# A nanobody on a mixed greasy and charged surface

The site on this target, a carrier domain-containing protein from Eubacteriales, sets leucines and isoleucines among glutamates and lysines. A binder has to cover nonpolar surface without stranding the nearby charges away from water or a partner. All structures and binding effects described here are computed, and none is measured.

Target sequence: MTVSNKSIEDKLDRVFTEKFGCSADKVEMMREHRFLSSEIGFSAANLLELFIEVEKEFGIIFSKDEILSTQFDDYTELVEGINKKLGGE

Starting nanobody: QVQLQESGGGLVQAGGSLRLSCAASGSIAGAERLGWYRQAPGKQREFVAISLEELIAYAGSVKGRFTISRDNAKNTVYLQMNSLEPEDTAVYYCNVRIETREYWGQGTQVTVSA

Predicted complex (target, then binder):
Amino acid sequence: MTVSNKSIEDKLDRVFTEKFGCSADKVEMMREHRFLSSEIGFSAANLLELFIEVEKEFGIIFSKDEILSTQFDDYTELVEGINKKLGGE
Amino acid sequence: QVQLQESGGGLVQAGGSLRLSCAASGSIAGAERLGWYRQAPGKQREFVAISLEELIAYAGSVKGRFTISRDNAKNTVYLQMNSLEPEDTAVYYCNVRIETREYWGQGTQVTVSA
């Protein structure tokens, strides 16, 4: 049984607030804008940092292709990707 | 199979500099991801600097002071550490990821005195 998306979202939101210093408003905006968008303002280096922190937080591994693609530049896609990796997919 | 050996650690006064080297027994030119981690006594290991292709990420506490680099001809990864602080005291580990395999060095001690 994998963890719920709600549980993943709660942990991910804490990564944003605790590790990246994002305000609650900015984390809310992430549901509607890609991380690399001007609205959120992450750089490619910030996105790499995010993957490193997510790997640590959830005990999962992202491949080079997953990190360098835009597949997980989206909050919902990232949550689903984390869930999938925790389920052993 | 890759074996990693760190060197360059030691005792240094606050404000000083050290350059760590990580020599690999095999080619690191194909490494997907390489970098440095550190672990202070009683704390979890934390990333310091990670290089993936042309992207480089640094931990916030070292940004602007530390620089990761590589020399593929010498099969070596470096960490230049400037403006060292007592809080930088830790064992520093080299890490290389090739495909799904992770390789770690044995670590080198860095001690920064006030």

Numbering runs sequentially along each chain, not by an antibody scheme. At the outset, the binder's CDR2 loop and framework Phe47 lie against the target's helices, while Arg33 in CDR1 and Arg97 in CDR3 form salt bridges with target Glu55. Each round builds on the best design so far and is compared with it.

## CDR2 and the target helices

Round 1 combines L52M and A57H in CDR2 with R97Y in CDR3. Modelled with the target, this variant appears to be a much weaker binder. Beforehand, binder Leu52 rests against target Leu48, Lys64, Ile67 and Leu68, and binder Ala57 against target Leu48 and Glu49. The variant cannot be placed reliably, so its contacts are unknown. Histidine may crowd the space that alanine fills, and tyrosine cannot keep the salt bridge to target Glu55.

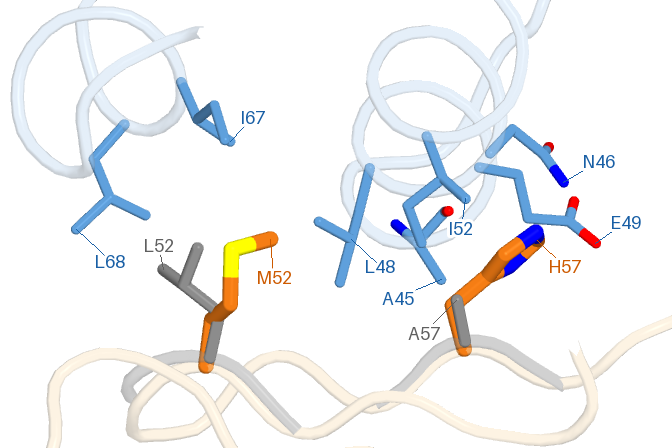
L52M and A57H overlaid on the earlier pose, with old side chains gray, new ones orange, and target residues including Leu48, Glu49 and Ile67 blue. These views use one predicted model apiece and draw its polar contacts as dashes; the text goes by what most predictions agree on, which may be fewer bonds.

Round 2 makes L52S, I56L and Y58A, all in CDR2. The predicted grip on the target loosens greatly. Binder Ile56 only grazes target Ala45 and Leu48, as binder Tyr58 does target Glu49. No dependable pose emerges, but a small polar serine in the greasy setting of binder Leu52 is a plausible cause.

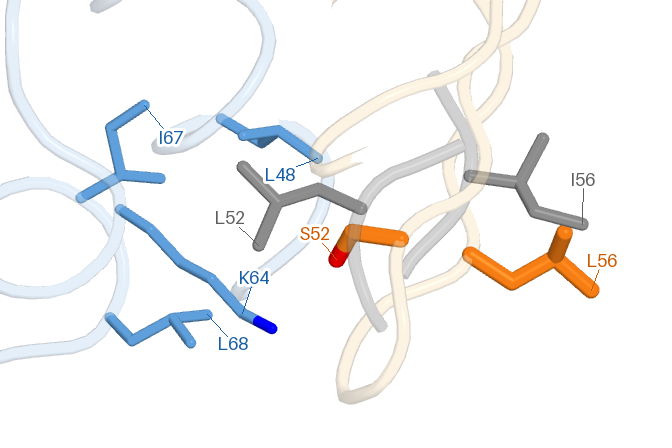
L52S and I56L beside target Leu48, Lys64, Ile67 and Leu68.

Round 3 pairs L52V with L55Y. As a result, computed affinity falls sharply. Valine shortens binder residue 52, while tyrosine puts a broad ring where binder Leu55 meets target Ala44. With no trustworthy structure, this round alone cannot separate the effects.

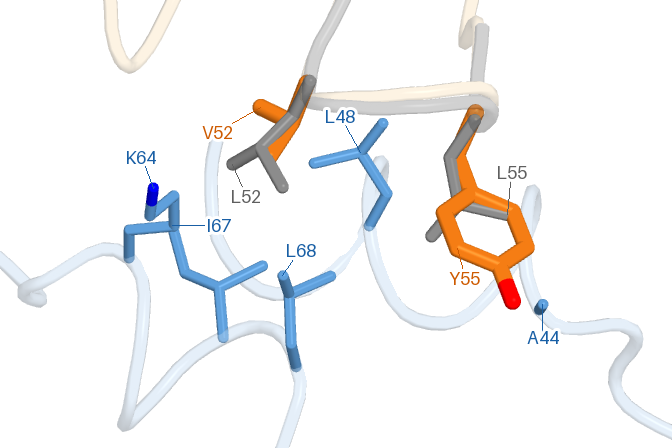
L52V and L55Y with target Ala44, Leu48, Lys64, Ile67 and Leu68.

## CDR1 and its neighbouring loops

Round 4 brings R33K, I56V and R97Y. As I read the prediction, this is a large loss for binding. The binder arginines that pair with target Glu55 are gone, and the model settles on no clear arrangement. Lysine keeps a positive charge and tyrosine does not, so poorer pairing with that glutamate is a reasonable guess.

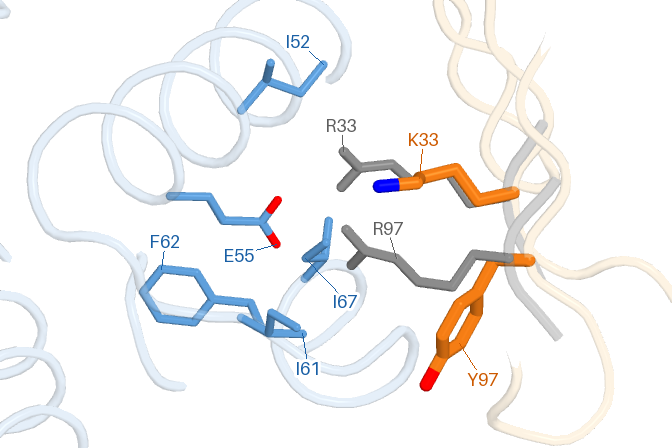
R97Y and R33K overlaid on the earlier pose, near target Ile52, Glu55 and Ile61.

Round 5 introduces E32W in CDR1 with L52V and E53Q in CDR2. Once these are in the sequence, affinity is expected to be higher. Where binder Glu32 touches only target Lys64, tryptophan spreads across target Ser63, Lys64 and Ile67. Binder Val52 keeps target Leu48 and Leu68 but releases Lys64 and Ile67. Binder Gln53 stays on target Leu68, giving up the glutamate's salt bridge to target Lys64.

The indole ring may take over surface that CDR2 vacates, although no replacement is tested alone. Valine's acceptability here also casts suspicion on L55Y in round 3. This variant becomes the best design so far.

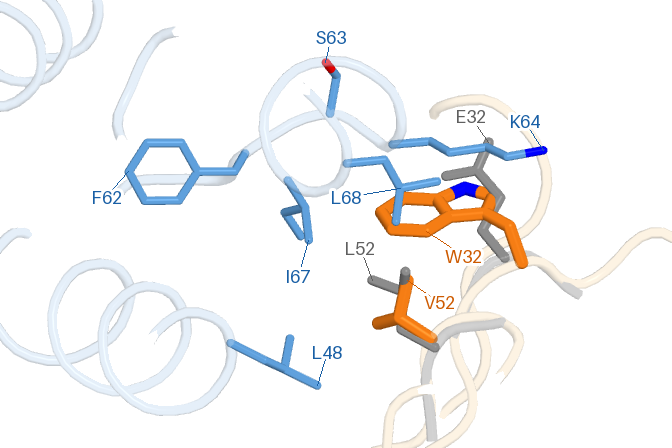
L52V and E32W among target Leu48, Ser63, Lys64, Ile67 and Leu68.

Round 6 tries A31I in CDR1 and E102Q in CDR3. With these built in, the target is predicted to find the binder an essentially unchanged partner. Binder residue 31 makes no lasting contact in either form, and residue 102 goes from no stable contact to merely brushing target Ile61. Neither replacement is kept from this round.

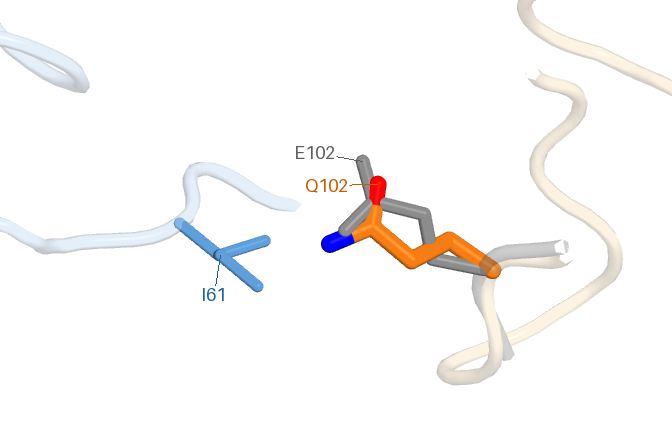
E102Q next to target Ile61.

Round 7 makes W32V, R33V and R97N. In the modelled complex, this variant looks a far weaker binder. It has no convincing pose, but valine probably cannot match tryptophan's reach over target Ser63, Lys64 and Ile67. Neutral side chains also replace the binder's positive partners for target Glu55, and either loss could matter.

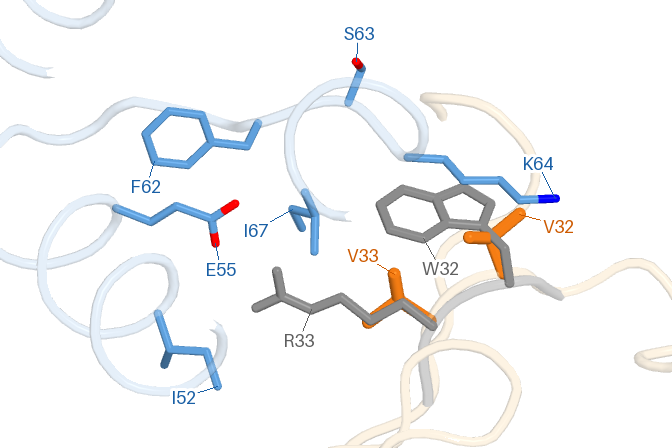
W32V and R33V overlaid on the earlier pose, with target Glu55, Ser63, Lys64 and Ile67.

## Along the target from Ala44 to Glu55

Round 8 places I50F, L55W and Y58H in CDR2. The computed grip slackens severely. In the best design so far, binder Ile50 sits on target Ile52 and binder Leu55 on target Ala44, while binder Tyr58 skims target Glu49. The variant's placement is uncertain. Phenylalanine and tryptophan are hydrophobic too, so the trouble may lie in their shape.

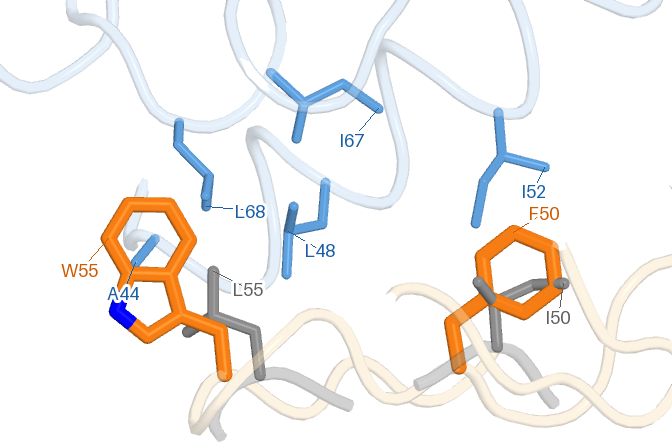
L55W and I50F with target Ala44, Leu48 and Ile52.

Round 9 changes the binder's arginines through R33K and R97K. Predicted affinity drops steeply as a result. Charge is preserved, yet no reliable complex forms in the model. Arginine's flat guanidinium group reaches farther and offers more hydrogen bonds than lysine's amine, which may suit target Glu55. The round does not show which position matters more.

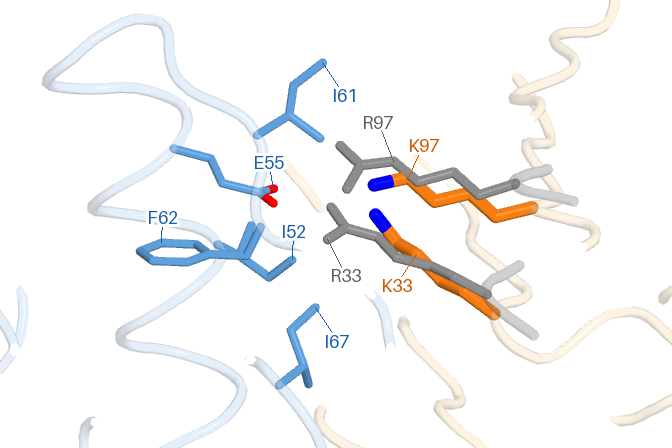
R97K and R33K around target Glu55, with target Ile52, Ile61 and Phe62.

## CDR3 and the target loop

Round 10 combines A31I with R97V and T100E in CDR3. I read the modelled result as a gain for binding. Binder residue 97 trades its salt bridge to target Glu55 for nonpolar contact with target Ile61. Binder Glu100 reaches target Ser63, whereas the threonine has no regular partner, and binder residue 31 still has none. Elsewhere, binder Ile50 picks up target Leu48 and binder Glu102 settles against target Ile61.

The salt bridge from binder Arg97 is thus dispensable here, perhaps because Arg33 remains and CDR3 fits the target loop more closely. All three replacements carry forward.

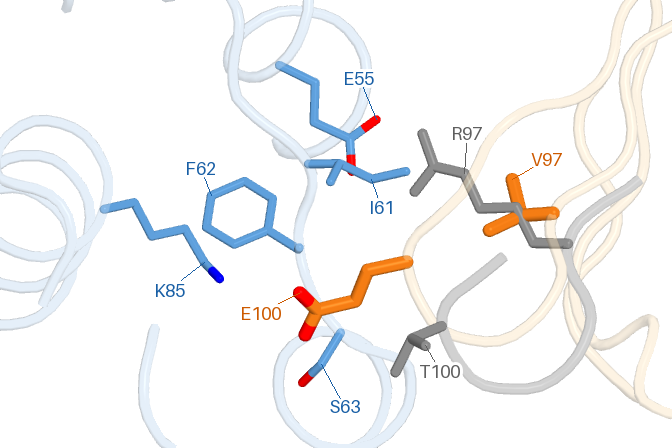
R97V and T100E with target Glu55, Ile61, Ser63 and Lys85.

## Around target Leu48 and Leu68

Round 11 puts L55P and Y58D into CDR2. With these in the sequence, modelled affinity is much lower. Binder Leu55, now lying on target Ala44 and Leu48, gives way to a proline that meets target Leu68. Binder residue 58 moves its faint contact from target Glu49 to Ala45. Binder Ala57 also loses target Leu48, and binder Val97 loses target Ile61. Such scattered changes suggest that the binder shifts, possibly because proline constrains the backbone.

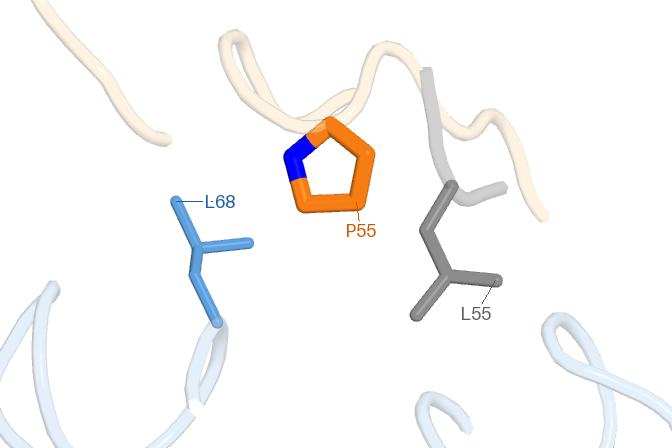
L55P beside target Leu68, with the old binder laid onto the new pose.

Round 12 makes A29S, W32E and V52I. If these are engineered in, the target is expected to find a far looser partner. Binder residue 32 retreats from target Ser63 and Ile67, keeping only Lys64. Binder Ile52 gains target Lys64 and Ile67 and keeps Leu68, but leaves Leu48. Binder Val97 parts from target Ile61, while binder residue 29 has no persistent contact either way. The result fits a useful role for the tryptophan without isolating it.

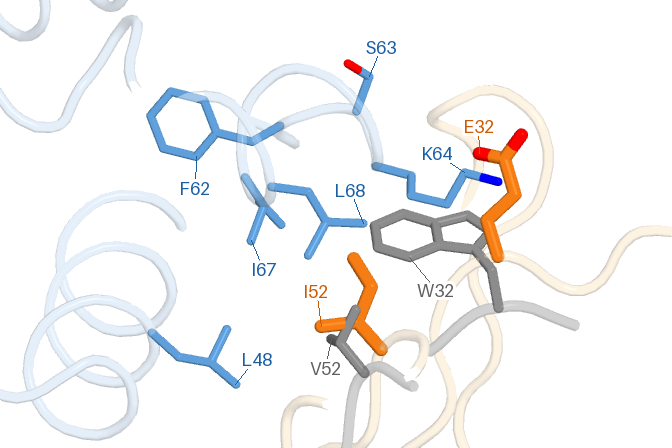
V52I and W32E among target Leu48, Ser63, Lys64, Ile67 and Leu68.

## The rim near target Ile61

Round 13 pairs I28T in CDR1 with E102Q in CDR3. Modelled in complex, the variant seems a stronger binder. Binder residue 28 has no sustained contact before or after, and residue 102 lies against target Ile61 in both forms. Binder Phe47 gains target Glu53, while binder Ile50 loses target Leu48.

These contacts do not clearly explain the gain. A neutral amide may sit more comfortably than a carboxylate beside isoleucine, a setting that binder Glu102 lacks at the time of round 6, but I28T could also contribute. Both replacements join the best design so far.

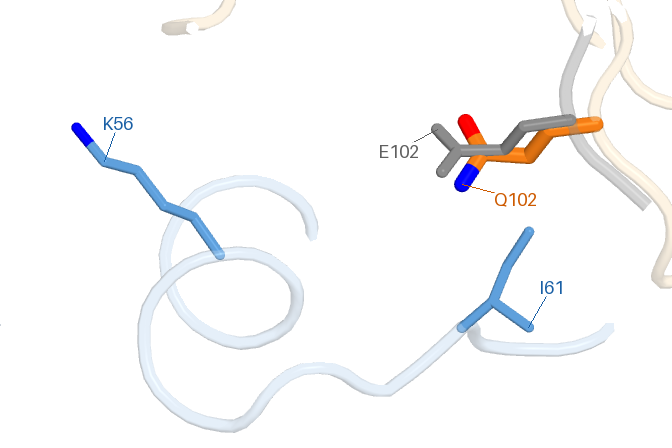
E102Q with target Lys56 and Ile61.

## The patch around target Ala44

Round 14 introduces L55K and A57E in CDR2 with E100D in CDR3. The predicted grip weakens drastically, and no credible pose remains. Lysine brings charge to the nonpolar contact with target Ala44. Glutamate replaces a binder alanine next to target Leu48 and Glu49, inviting crowding and repulsion. Binder Glu100 touches target Ser63 but lies near the like charge of target Glu66, and aspartate retains that charge.

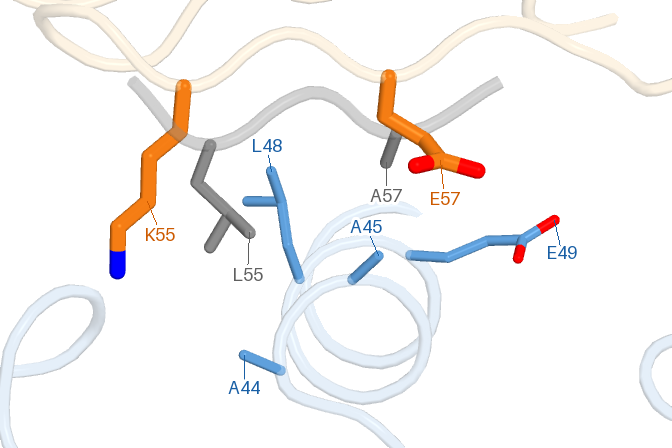
A57E and L55K with target Ala44, Ala45, Leu48 and Glu49.

Round 15 tries R33S, Q53R and L55I. In consequence, computed affinity decreases greatly. Serine removes the binder's remaining salt bridge to target Glu55, a likely cost. Binder Gln53 by now only brushes target Lys64 and Leu68, but arginine might repel that lysine, and isoleucine changes the branching beside target Ala44. The modelled pose is too uncertain to test these ideas.

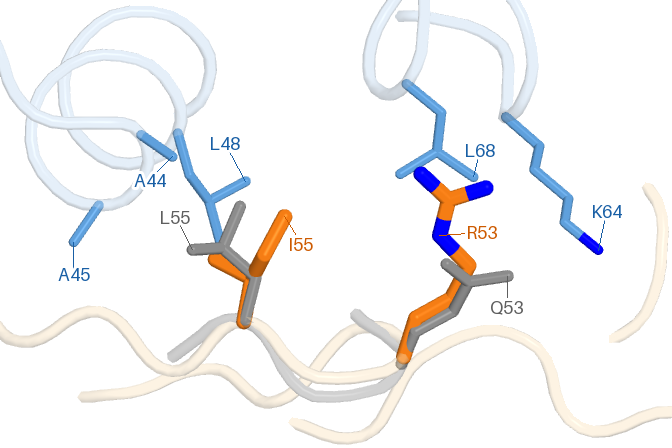
L55I and Q53R overlaid on the earlier pose, near target Ala44, Lys64 and Leu68.

Round 16 makes R33Y, I50T and L55R. To my eye, the prediction amounts to a heavy loss for binding. The new contacts cannot be established, but each replacement plausibly spoils an old one. Tyrosine offers target Glu55 no charge, threonine offers target Ile52 less nonpolar surface, and arginine is an awkward match for target Ala44.

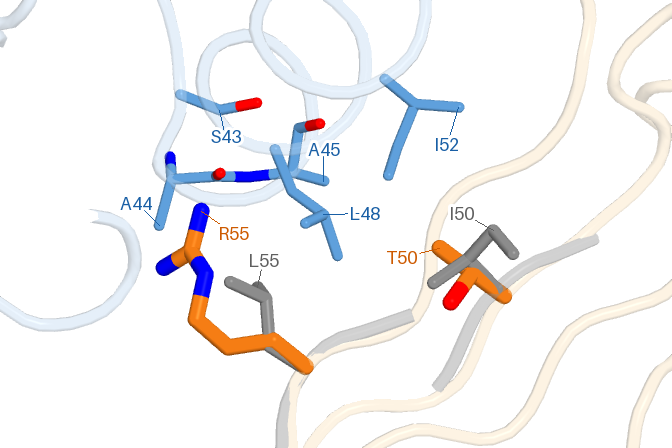
L55R and I50T overlaid on the earlier pose, with target Ala44, Leu48 and Ile52.

## The whole interface

The best design overall comes from round 13 and carries I28T, A31I, E32W, L52V, E53Q, R97V, T100E and E102Q. It is predicted to bind far better than the starting nanobody, with moderate confidence in the modelled interface.

Final sequence: QVQLQESGGGLVQAGGSLRLSCAASGSTAGIWRLGWYRQAPGKQREFVAISVQELIAYAGSVKGRFTISRDNAKNTVYLQMNSLEPEDTAVYYCNVVIEERQYWGQGTQVTVSA

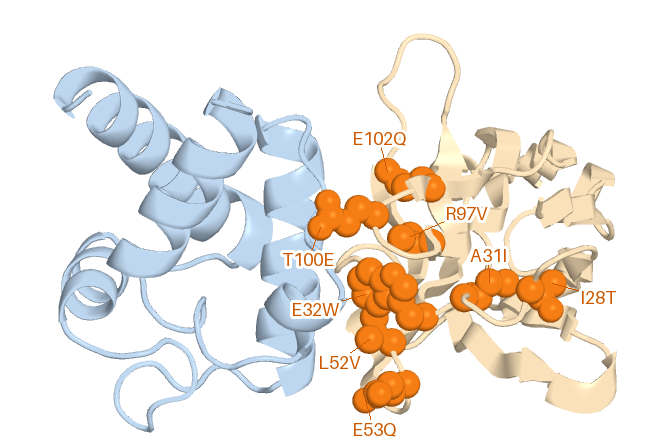
The final complex, with the target pale blue, the binder pale orange and side chains that differ from the start as orange spheres.

Against the target's helices, the predictions favor modest aliphatic side chains in CDR2. Binder Ile50 covers target Ile52, binder Val52 covers target Leu48 and Leu68, binder Leu55 meets target Ala44, and binder Ala57 fits against target Leu48 and Glu49. From the binder's framework, Phe47 lies over target Glu49, Ile52 and Glu53, and binder Lys63 forms a salt bridge with target Glu49.

In CDR1, they favor a broad aromatic at position 32, spanning target Ser63, Lys64 and Ile67, and arginine at position 33 for target Glu55. In CDR3, they favor uncharged Val97 and Gln102 against target Ile61. Binder Glu100 is accommodated at target Ser63 despite the nearby target Glu66.

The predictions argue against aromatic or polar replacements at binder position 50, serine at 52, and bulk or negative charge at 57. Every variant that replaces binder Arg33 or Leu55 is predicted to bind much worse, even with a close relative such as lysine or isoleucine. Because the replacements always come in groups, these preferences are best supported in the combinations tried.